# Engineering an antibody Fv against a Nocardia ROK family protein

The target, a ROK family protein from Nocardia: MTVLALEIGAAGFAASRVAAGIGTRDIRRIPVPADGVWDACRDLLLDVAGDDEITAVGIACPSPIDRSGGVVAPAGITQWHGGFGIVAAVRRLFPVAIVRMASDGLCLTLAE

The starting antibody Fv: VH: EVQLVESGGVLVKPGGSLKLSCAASGFTFDRYFMSWVRQTPEKRLEWVATIRPDGGESYYTDDVKGRFTVSRDNARNNLFLQMSHLRSEDTGIYYCSRLGHAPVFDFWGRGTTLTVSS VL: DIQMTQSPTSLSVSVGETVTITCRISENDTDYLAWYQQKEGKSPQLLVYATSRLADGVPSRFSGSGSGTQYSLKINSLQSEDFGNYYCQHGSELLFTFGGGTKVEIK

Modelled complex:
């Protein structure tokens, strides 16, 4: 059982596996690419997931966001200006996973 | 190592019934969606059915709805396909497959051959 | 209902040549396209997933690409073990469709 954390920010994307009793491990970071933004984010998540079965994915994105719809339009990601359905996109990658948005606290730097 | 071993394919007359089995090993079976994919004599691949890890919901291609039922026994690591009202166009090799991320058929068994002929 | 058109239906090529197989999808959807190889007498095996990611153990001479409605599988410098059938596959909401297949055979 593996939980993934994804953090979306102006500097780019960060993802990690989250172990029980220990916070994030081996955080991977990428900058926002010039194009193919979802493709890069997708590849990051698949790289971190490896062969593990993913049971949950927590997504942190600073405001402004649409938490109820799972849609984000973060500053610094111009390709997502009109909104991007990040929850739906992640759910397609990991069909058994519970995918949630978090406002704070789901942070790849938080100790657990 | 992941292994999927199908069995139960035989010659059946049109209108008949048959149950296919797939024995799974080398992975945590009850954590994966499992699928049946068939290959026609013309070498076309056709998805048939998919079942949730817990067995709670199943998905079927339109062509087989109402005739085929996919099921699983997680205690024994078995996947099943119950088929009824068989038609000649159901003839083919039936593969058991595991569904991986993104989602794709990441492991396939050797197949079991069903022939529906008078 | 996603329609998939895979072309060409067959190729006759020599070892060392570069092969490109295309798959067209009837609707502009997400890039969940995968490619499978099936050698004579064997079951299919995953080659490419998520449009461009190679499955474990797949040689780097294989590459996948595309977006929207058009996708390609490329085999650079084809080897003798690469002859066989190739299939594209799309899946949306756990409903899956395969292309018609491409037979790659010795010239």
């Amino acid at each position: 059982m593996t939980v993934l954390a994804l953090e979306i920010g102006a500097a780019g994307f960060a993802a990690s596996r989250v172990a029980a009793g220990i916070g994030t491990r081996d955080i991977r970071r990428i900058p926002v690419p010039a194009d193919g933004v979802w493709d890069a984010c997708r590849d990051l998540l698949l790289d971190v997931a490896g062969d593990d079965e993913i049971t949950a994915v927590g997504i942190a994105c600073p405001s402004p966001i649409d938490r109820s719809g799972g849609v984000v339009a973060p500053a610094g990601i111009t390709q997502w200006h009109g909104g991007f359905g990040i929850v739906a996109a992640v759910r397609r990658l990991f069909p058994v996973a519970i995918v949630r948005m978090a406002s704070d606290g789901l942070c790849l730097t938080l100790a657990e | 190592e992941v292994q999927l071993v199908e069995s139960g394919g035989v010659l059946v007359k049109p209108g008949g019934s048959l149950k296919l089995s797939c024995a799974a090993s080398g992975f945590t079976f009850d954590r994966y969606f499992m699928s049946w994919v068939r290959q026609t004599p013309e070498k076309r691949l056709e998805w048939v059915a998919t079942i949730r890890p817990d067995g709670g919901e199943s998905y079927y291609t339109d062509d087989v709805k109402g005739r085929f039922t996919v099921s699983r026994d997680n205690a024994r690591n078995n996947l099943f396909l119950q088929m009824s009202h068989l038609r000649s166009e159901d003839t083919g090799i039936y593969y058991c497959s595991r569904l991986g991320h993104a989602p794709v058929f990441d492991f396939w068994g050797r197949g079991t051959t069903l022939t529906v002929s008078s | 209902d996603i329609q998939m058109t895979q072309s060409p239906t067959s190729l006759s090529v020599s070892v060392g040549e570069t092969v490109t197989i295309t798959c067209r999808i009837s609707e502009n959807d997400t890039d969940y396209l995968a490619w499978y190889q099936q050698k004579e007498g064997k079951s299919p095996q995953l080659l490419v997933y998520a449009t461009s990611r190679l499955a474990d153990g797949v040689p780097s001479r294989f590459s996948g690409s595309g977006s929207g409605t058009q996708y390609s599988l490329k085999i650079n410098s084809l080897q003798s073990e690469d002859f066989g059938n190739y299939y594209c596959q799309h899946g949306s909401e756990l409903l899956f469709t395969f292309g018609g297949g491409t037979k790659v055979e010795i010239k």

The site on the target has three parts: a helix bearing R42, D43, L46 and D47, an acidic loop from G50 to E53, and a largely hydrophobic stretch from L93 to V96, preceded by R92. The heavy chain starts against the loop and the hydrophobic stretch, while the light chain meets the helix and R92.

Antibody residues are labelled heavy-chain or light-chain and numbered sequentially along each chain; unlabelled residues belong to the target. All structures and binding outcomes here come from computation, and none has been measured.

## The heavy-chain loops and the light-chain flank

The first variant combines heavy-chain P53V with light-chain S52D and is predicted to impair binding severely. The original proline rests against V96, while the serine only grazes R42. The variant cannot be placed reliably on the target, so the cause is unresolved, and the starting design remains the running best.

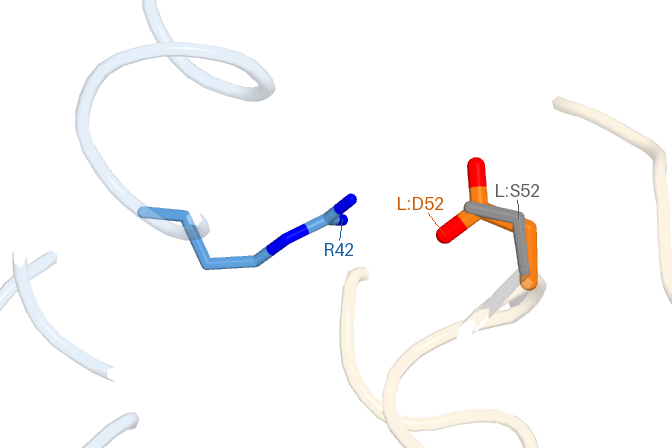
Light-chain S52D beside target R42, with the old side chain in gray, the new in orange and target residues in blue. Each close-up shows one of several predicted models, with close polar atoms joined by dashes; the text counts only contacts that most of the models share.

Heavy-chain H101N is predicted to improve binding and is carried forward. Both side chains hydrogen-bond to the D52 backbone and lie against F94, and heavy-chain Y32 now touches E53. The smaller asparagine may fit this junction of polar backbone and aromatic ring more comfortably.

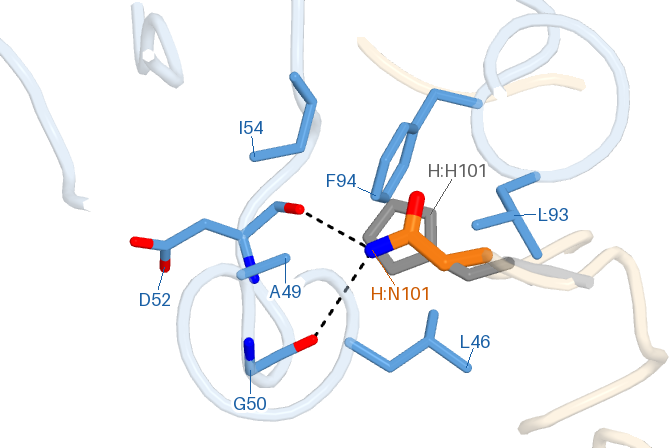
Heavy-chain H101N among target G50, D52 and F94.

With heavy-chain F33L, binding is predicted to improve again, giving a new running best. Leucine preserves the hydrophobic contact with P95 and V96, and heavy-chain R52 gains a hydrogen bond to the P95 backbone. Removing the ring perhaps lets neighbouring residues settle closer.

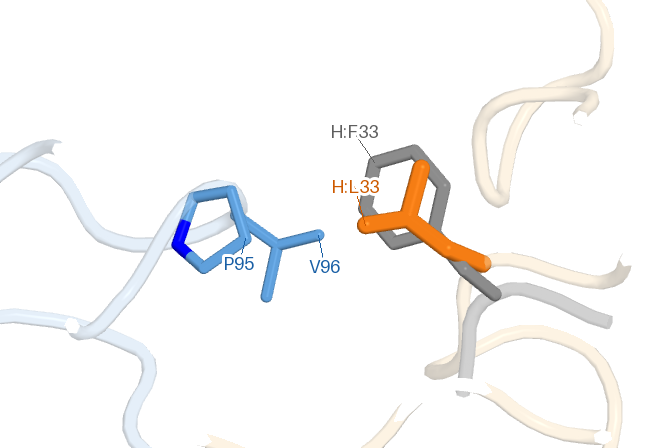
Heavy-chain F33L beside target P95 and V96.

A variant carrying heavy-chain L33F and P53S with light-chain Y49T and A50F is predicted to impair binding greatly and is discarded. In the running best, the heavy-chain pair covers P95 and V96, while light-chain Y49 meets L46 and light-chain A50 meets R42. No dependable complex emerges to show which replacement is responsible.

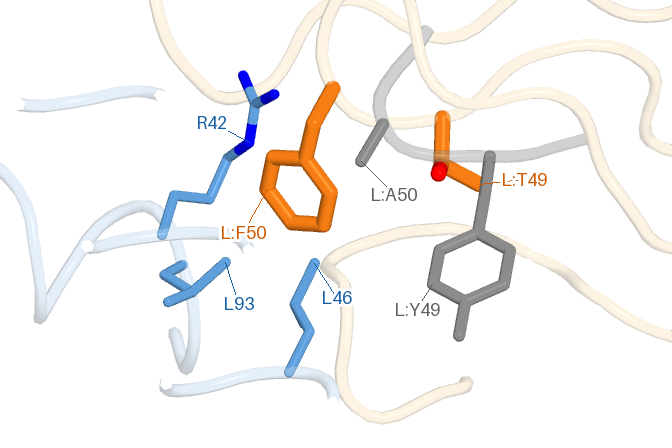
Light-chain A50F and Y49T near target R42, L46 and L93.

Light-chain L94M leaves predicted binding about the same and is not kept. Methionine lies against P95 as leucine does, suggesting that either nonpolar side chain serves.

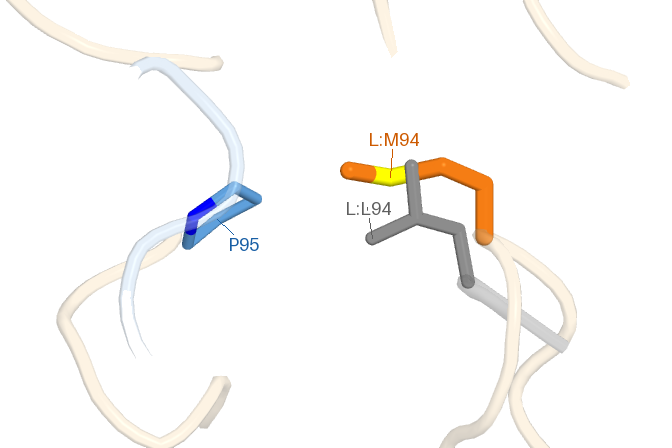
Light-chain L94M beside target P95.

## Along the acidic loop

Together, heavy-chain P53A and light-chain L33M are predicted to improve binding, and both join the running best. Where proline touches V96, alanine sits against E53 and hydrogen-bonds to it through the backbone, plausibly using the amide hydrogen that proline lacks. Heavy-chain R31 also gains a backbone hydrogen bond with E53, and heavy-chain Y32 shifts to D51 and D52, while heavy-chain L33 and R52 let go of P95. Light-chain position 33 has no steady target contact before or after, but an indirect contribution cannot be excluded.

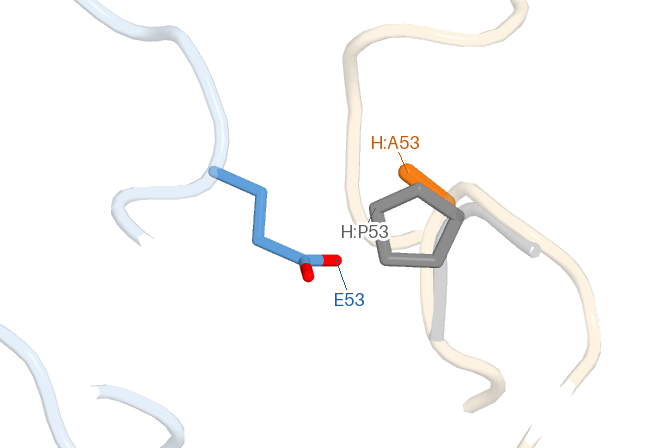
Heavy-chain P53A beside target E53, with the earlier binder laid onto the new pose.

Pairing heavy-chain G100R with light-chain E93G makes little difference to predicted binding, so the running best stands. Arginine reaches the G50 backbone and lies along D51, which glycine scarcely touches, and the new light-chain glycine brushes P95. These gains may be offset by the lost backbone hydrogen bond between heavy-chain A102 and target L93.

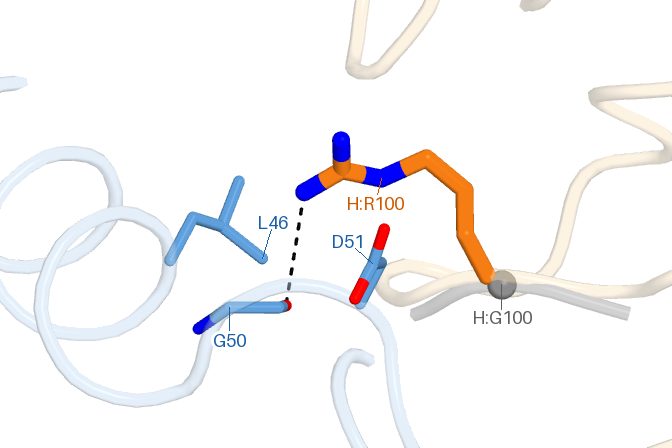
Heavy-chain G100R near target L46, G50 and D51.

Heavy-chain N101V is predicted to impair binding sharply and is rejected. Asparagine at this stage hydrogen-bonds to the backbone of G50 and D52. Valine keeps contact with F94 and adds L46, but its side chain cannot form those bonds. Hydrophobic contact apparently does not compensate for leaving the loop's backbone without this partner.

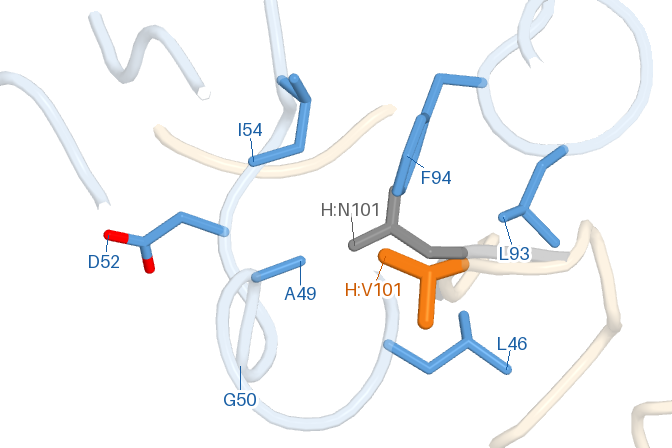
Heavy-chain N101V among target L46, G50, D52 and F94.

Heavy-chain N101L with light-chain Y49E is also predicted to impair binding severely and is dropped. No trustworthy pose results. Leucine shares valine's inability to replace the asparagine's hydrogen bonds, although putting a charge where tyrosine skims L46 could contribute too.

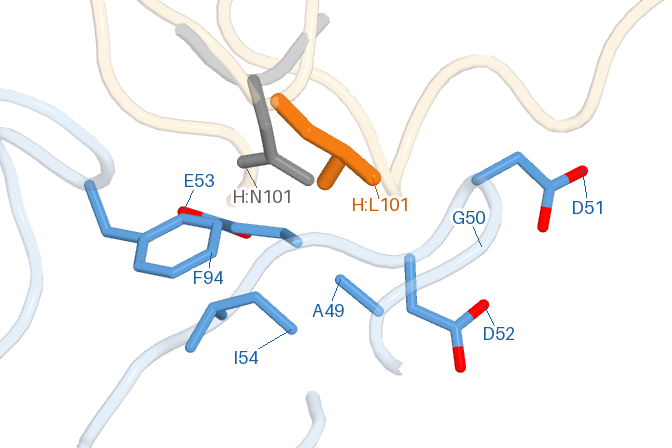
Heavy-chain N101L among target G50, D52 and F94.

The combination of heavy-chain Y32H, G100R and V104S with light-chain L94M is predicted to improve binding and becomes the running best. Whereas tyrosine simply rests on D51 and D52, histidine hydrogen-bonds to both the side chain and backbone of D51. Arginine bonds to the G50 backbone as heavy-chain N101 releases it. Heavy-chain position 104 has no steady target contact, and methionine retains leucine's contacts with P95 and V96. Histidine is a tempting explanation, since the arginine and methionine appear earlier in neutral variants, but no variant isolates it.

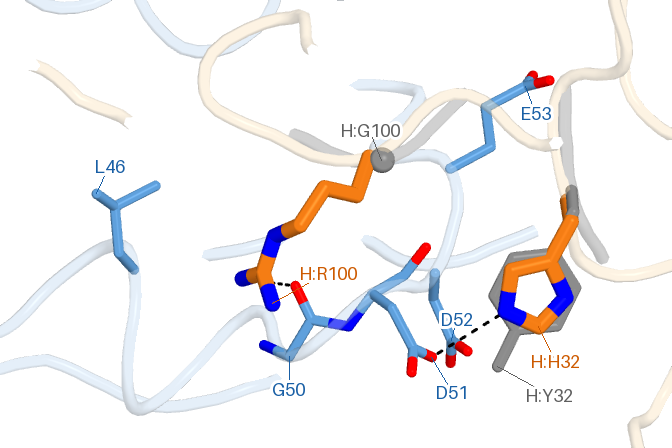
Heavy-chain Y32H and G100R along target G50 to E53.

## Around L93 and the edges of the loop

Introducing heavy-chain A102Y and light-chain Y32L is predicted to impair binding greatly, and neither is retained. The light-chain tyrosine hydrogen-bonds to W38 and lies against R42, R92 and L93; leucine keeps only R92 and L93. The salt bridge from light-chain D31 to R92 also disappears. The new heavy-chain tyrosine trades alanine's packing against L93 for a backbone hydrogen bond there and contact with L46. Either the lost light-chain ring or the added heavy-chain bulk could be at fault.

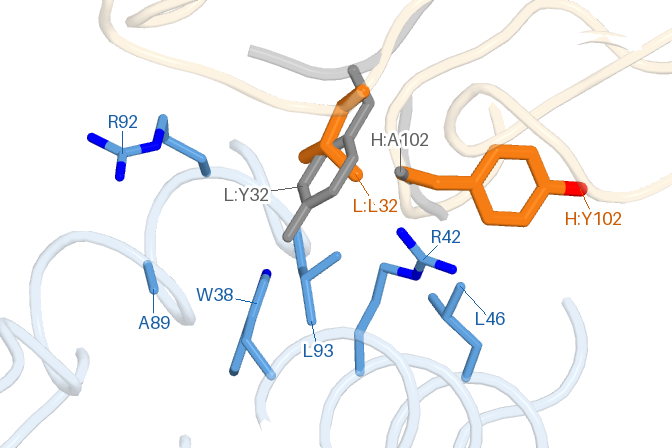
Light-chain Y32L and heavy-chain A102Y near target W38, R42, L46, R92 and L93.

Predicted binding holds steady with heavy-chain R31S and R100H, which are not adopted. Serine keeps the backbone hydrogen bond with E53, shedding both a salt bridge to D52 and a likely repulsion from R17. Histidine stays against D51, and heavy-chain N101 takes over the bond to G50. The gains and losses seem to balance.

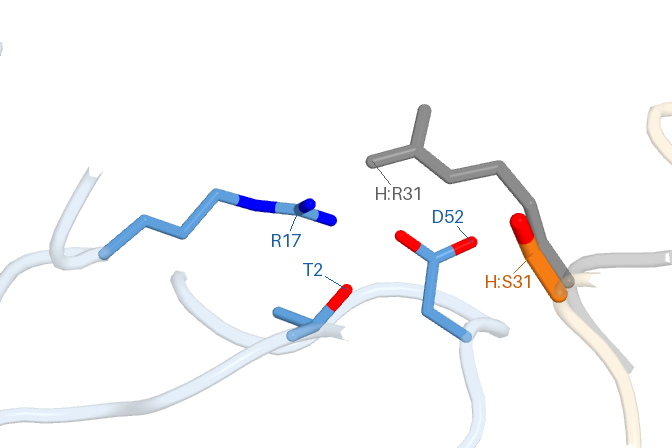
Heavy-chain R31S near target T2, R17 and D52.

Heavy-chain A102G likewise has little predicted effect and is set aside. Packing against L93 gives way to a backbone hydrogen bond with it, so the methyl group appears dispensable.

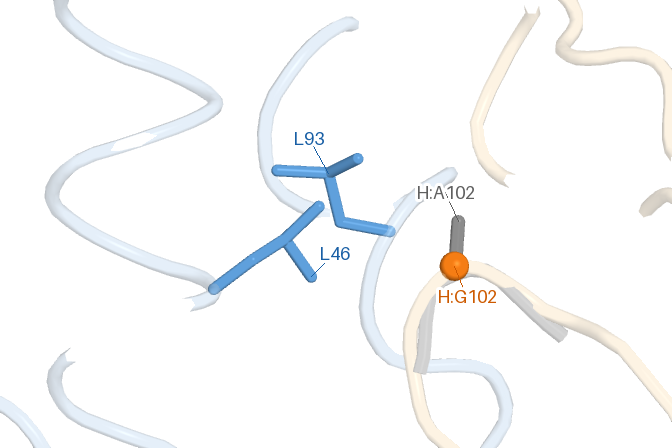
Heavy-chain A102G beside target L46 and L93.

Heavy-chain D106E leaves modelled binding essentially unchanged, and the running best keeps its aspartate. The longer side chain still puts negative charge near D51. That target residue gains a salt bridge with heavy-chain R100 but loses its side-chain hydrogen bond with heavy-chain H32.

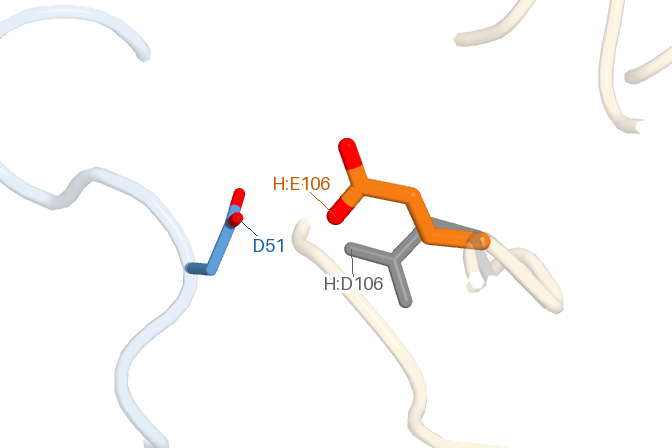
Heavy-chain D106E beside target D51.

## The charged helix surfaces

A variant with heavy-chain Y59F and R100M plus light-chain R53M and M94I is predicted to impair binding and is not kept. Phenylalanine and isoleucine preserve the contacts in the hydrophobic stretch, while the heavy-chain methionine gives up the bond to G50. The light-chain methionine loses the arginine's salt bridges to D43 and D47 and its contact with L46. This lost charge pairing is a likely cause, though it is not tested alone.

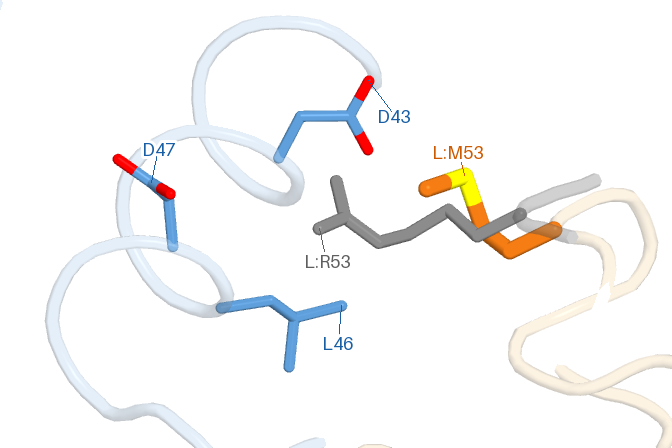
Light-chain R53M near target D43, L46 and D47.

Heavy-chain R52N, N101Q and A102N, together with light-chain R53Y, are predicted to impair binding severely, leaving the running best in place. The replacements remove arginines that pair with E53, D43 and D47, lengthen the amide that reaches D52, and put a polar group beside L93. Without a reliable model of the complex, these possible causes cannot be separated.

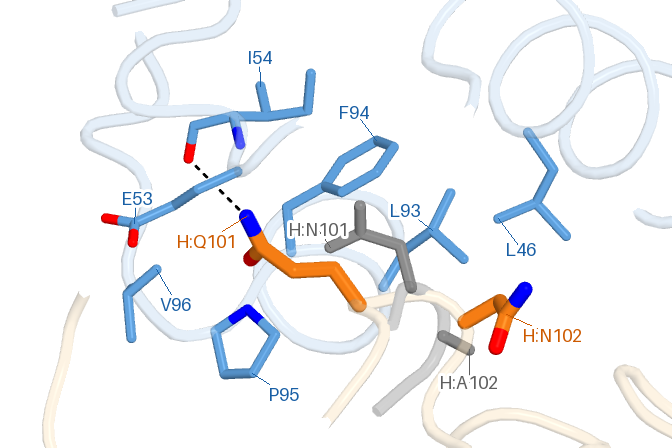
Heavy-chain N101Q and A102N near target E53, L93 and F94.

Light-chain T30D produces no clear change in predicted binding and is not carried forward. Aspartate forms a salt bridge with R92, which threonine hardly reaches, but light-chain D31 loses its own. R92 seems merely to exchange partners.

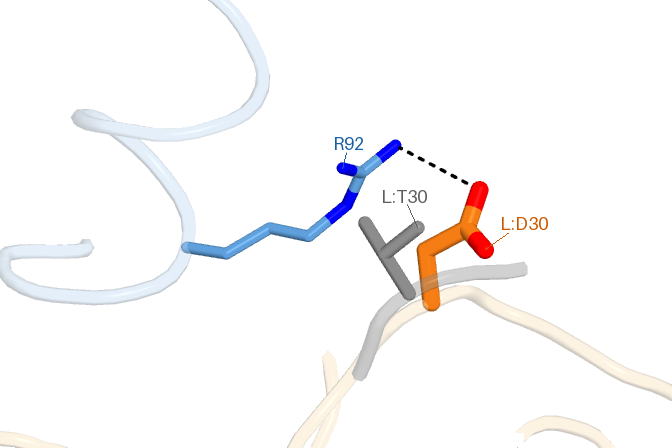
Light-chain T30D beside target R92.

## The whole interface

The overall best design carries heavy-chain Y32H, F33L, P53A, G100R, H101N and V104S, with light-chain L33M and L94M. It is predicted to bind far better than the starting Fv, and its interface is modelled with confidence.

Its sequence: VH: EVQLVESGGVLVKPGGSLKLSCAASGFTFDRHLMSWVRQTPEKRLEWVATIRADGGESYYTDDVKGRFTVSRDNARNNLFLQMSHLRSEDTGIYYCSRLRNAPSFDFWGRGTTLTVSS VL: DIQMTQSPTSLSVSVGETVTITCRISENDTDYMAWYQQKEGKSPQLLVYATSRLADGVPSRFSGSGSGTQYSLKINSLQSEDFGNYYCQHGSEMLFTFGGGTKVEIK

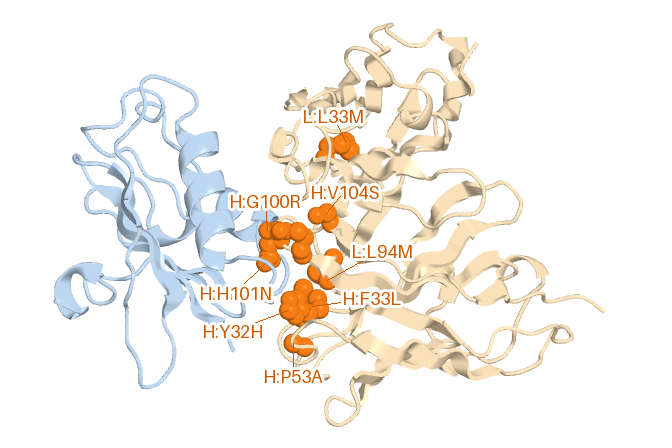
The final complex, with the target in pale blue, the binder in pale orange and side chains that differ from the start as orange spheres.

At the acidic loop, the predictions favor hydrogen bonds to the target's backbone. The clearest case is a compact polar side chain, asparagine, at heavy-chain 101. Heavy-chain H32, A53 and R100 also bond to this loop, although their support comes from combined replacements, and heavy-chain R52 and R98 pair with its acids.

Over P95 and V96, the predictions favor nonpolar side chains of moderate size: leucine rather than phenylalanine at heavy-chain 33, and leucine or methionine at light-chain 94. Beside L93, alanine or glycine serves at heavy-chain 102. On the helices, they favor keeping light-chain R53 opposite D43 and D47, and light-chain Y32 among W38, R42 and R92.

The replacement most clearly disfavored is a nonpolar one at heavy-chain 101. Combined variants also caution against removing the charge of light-chain R53, losing the ring of light-chain Y32, or enlarging heavy-chain A102.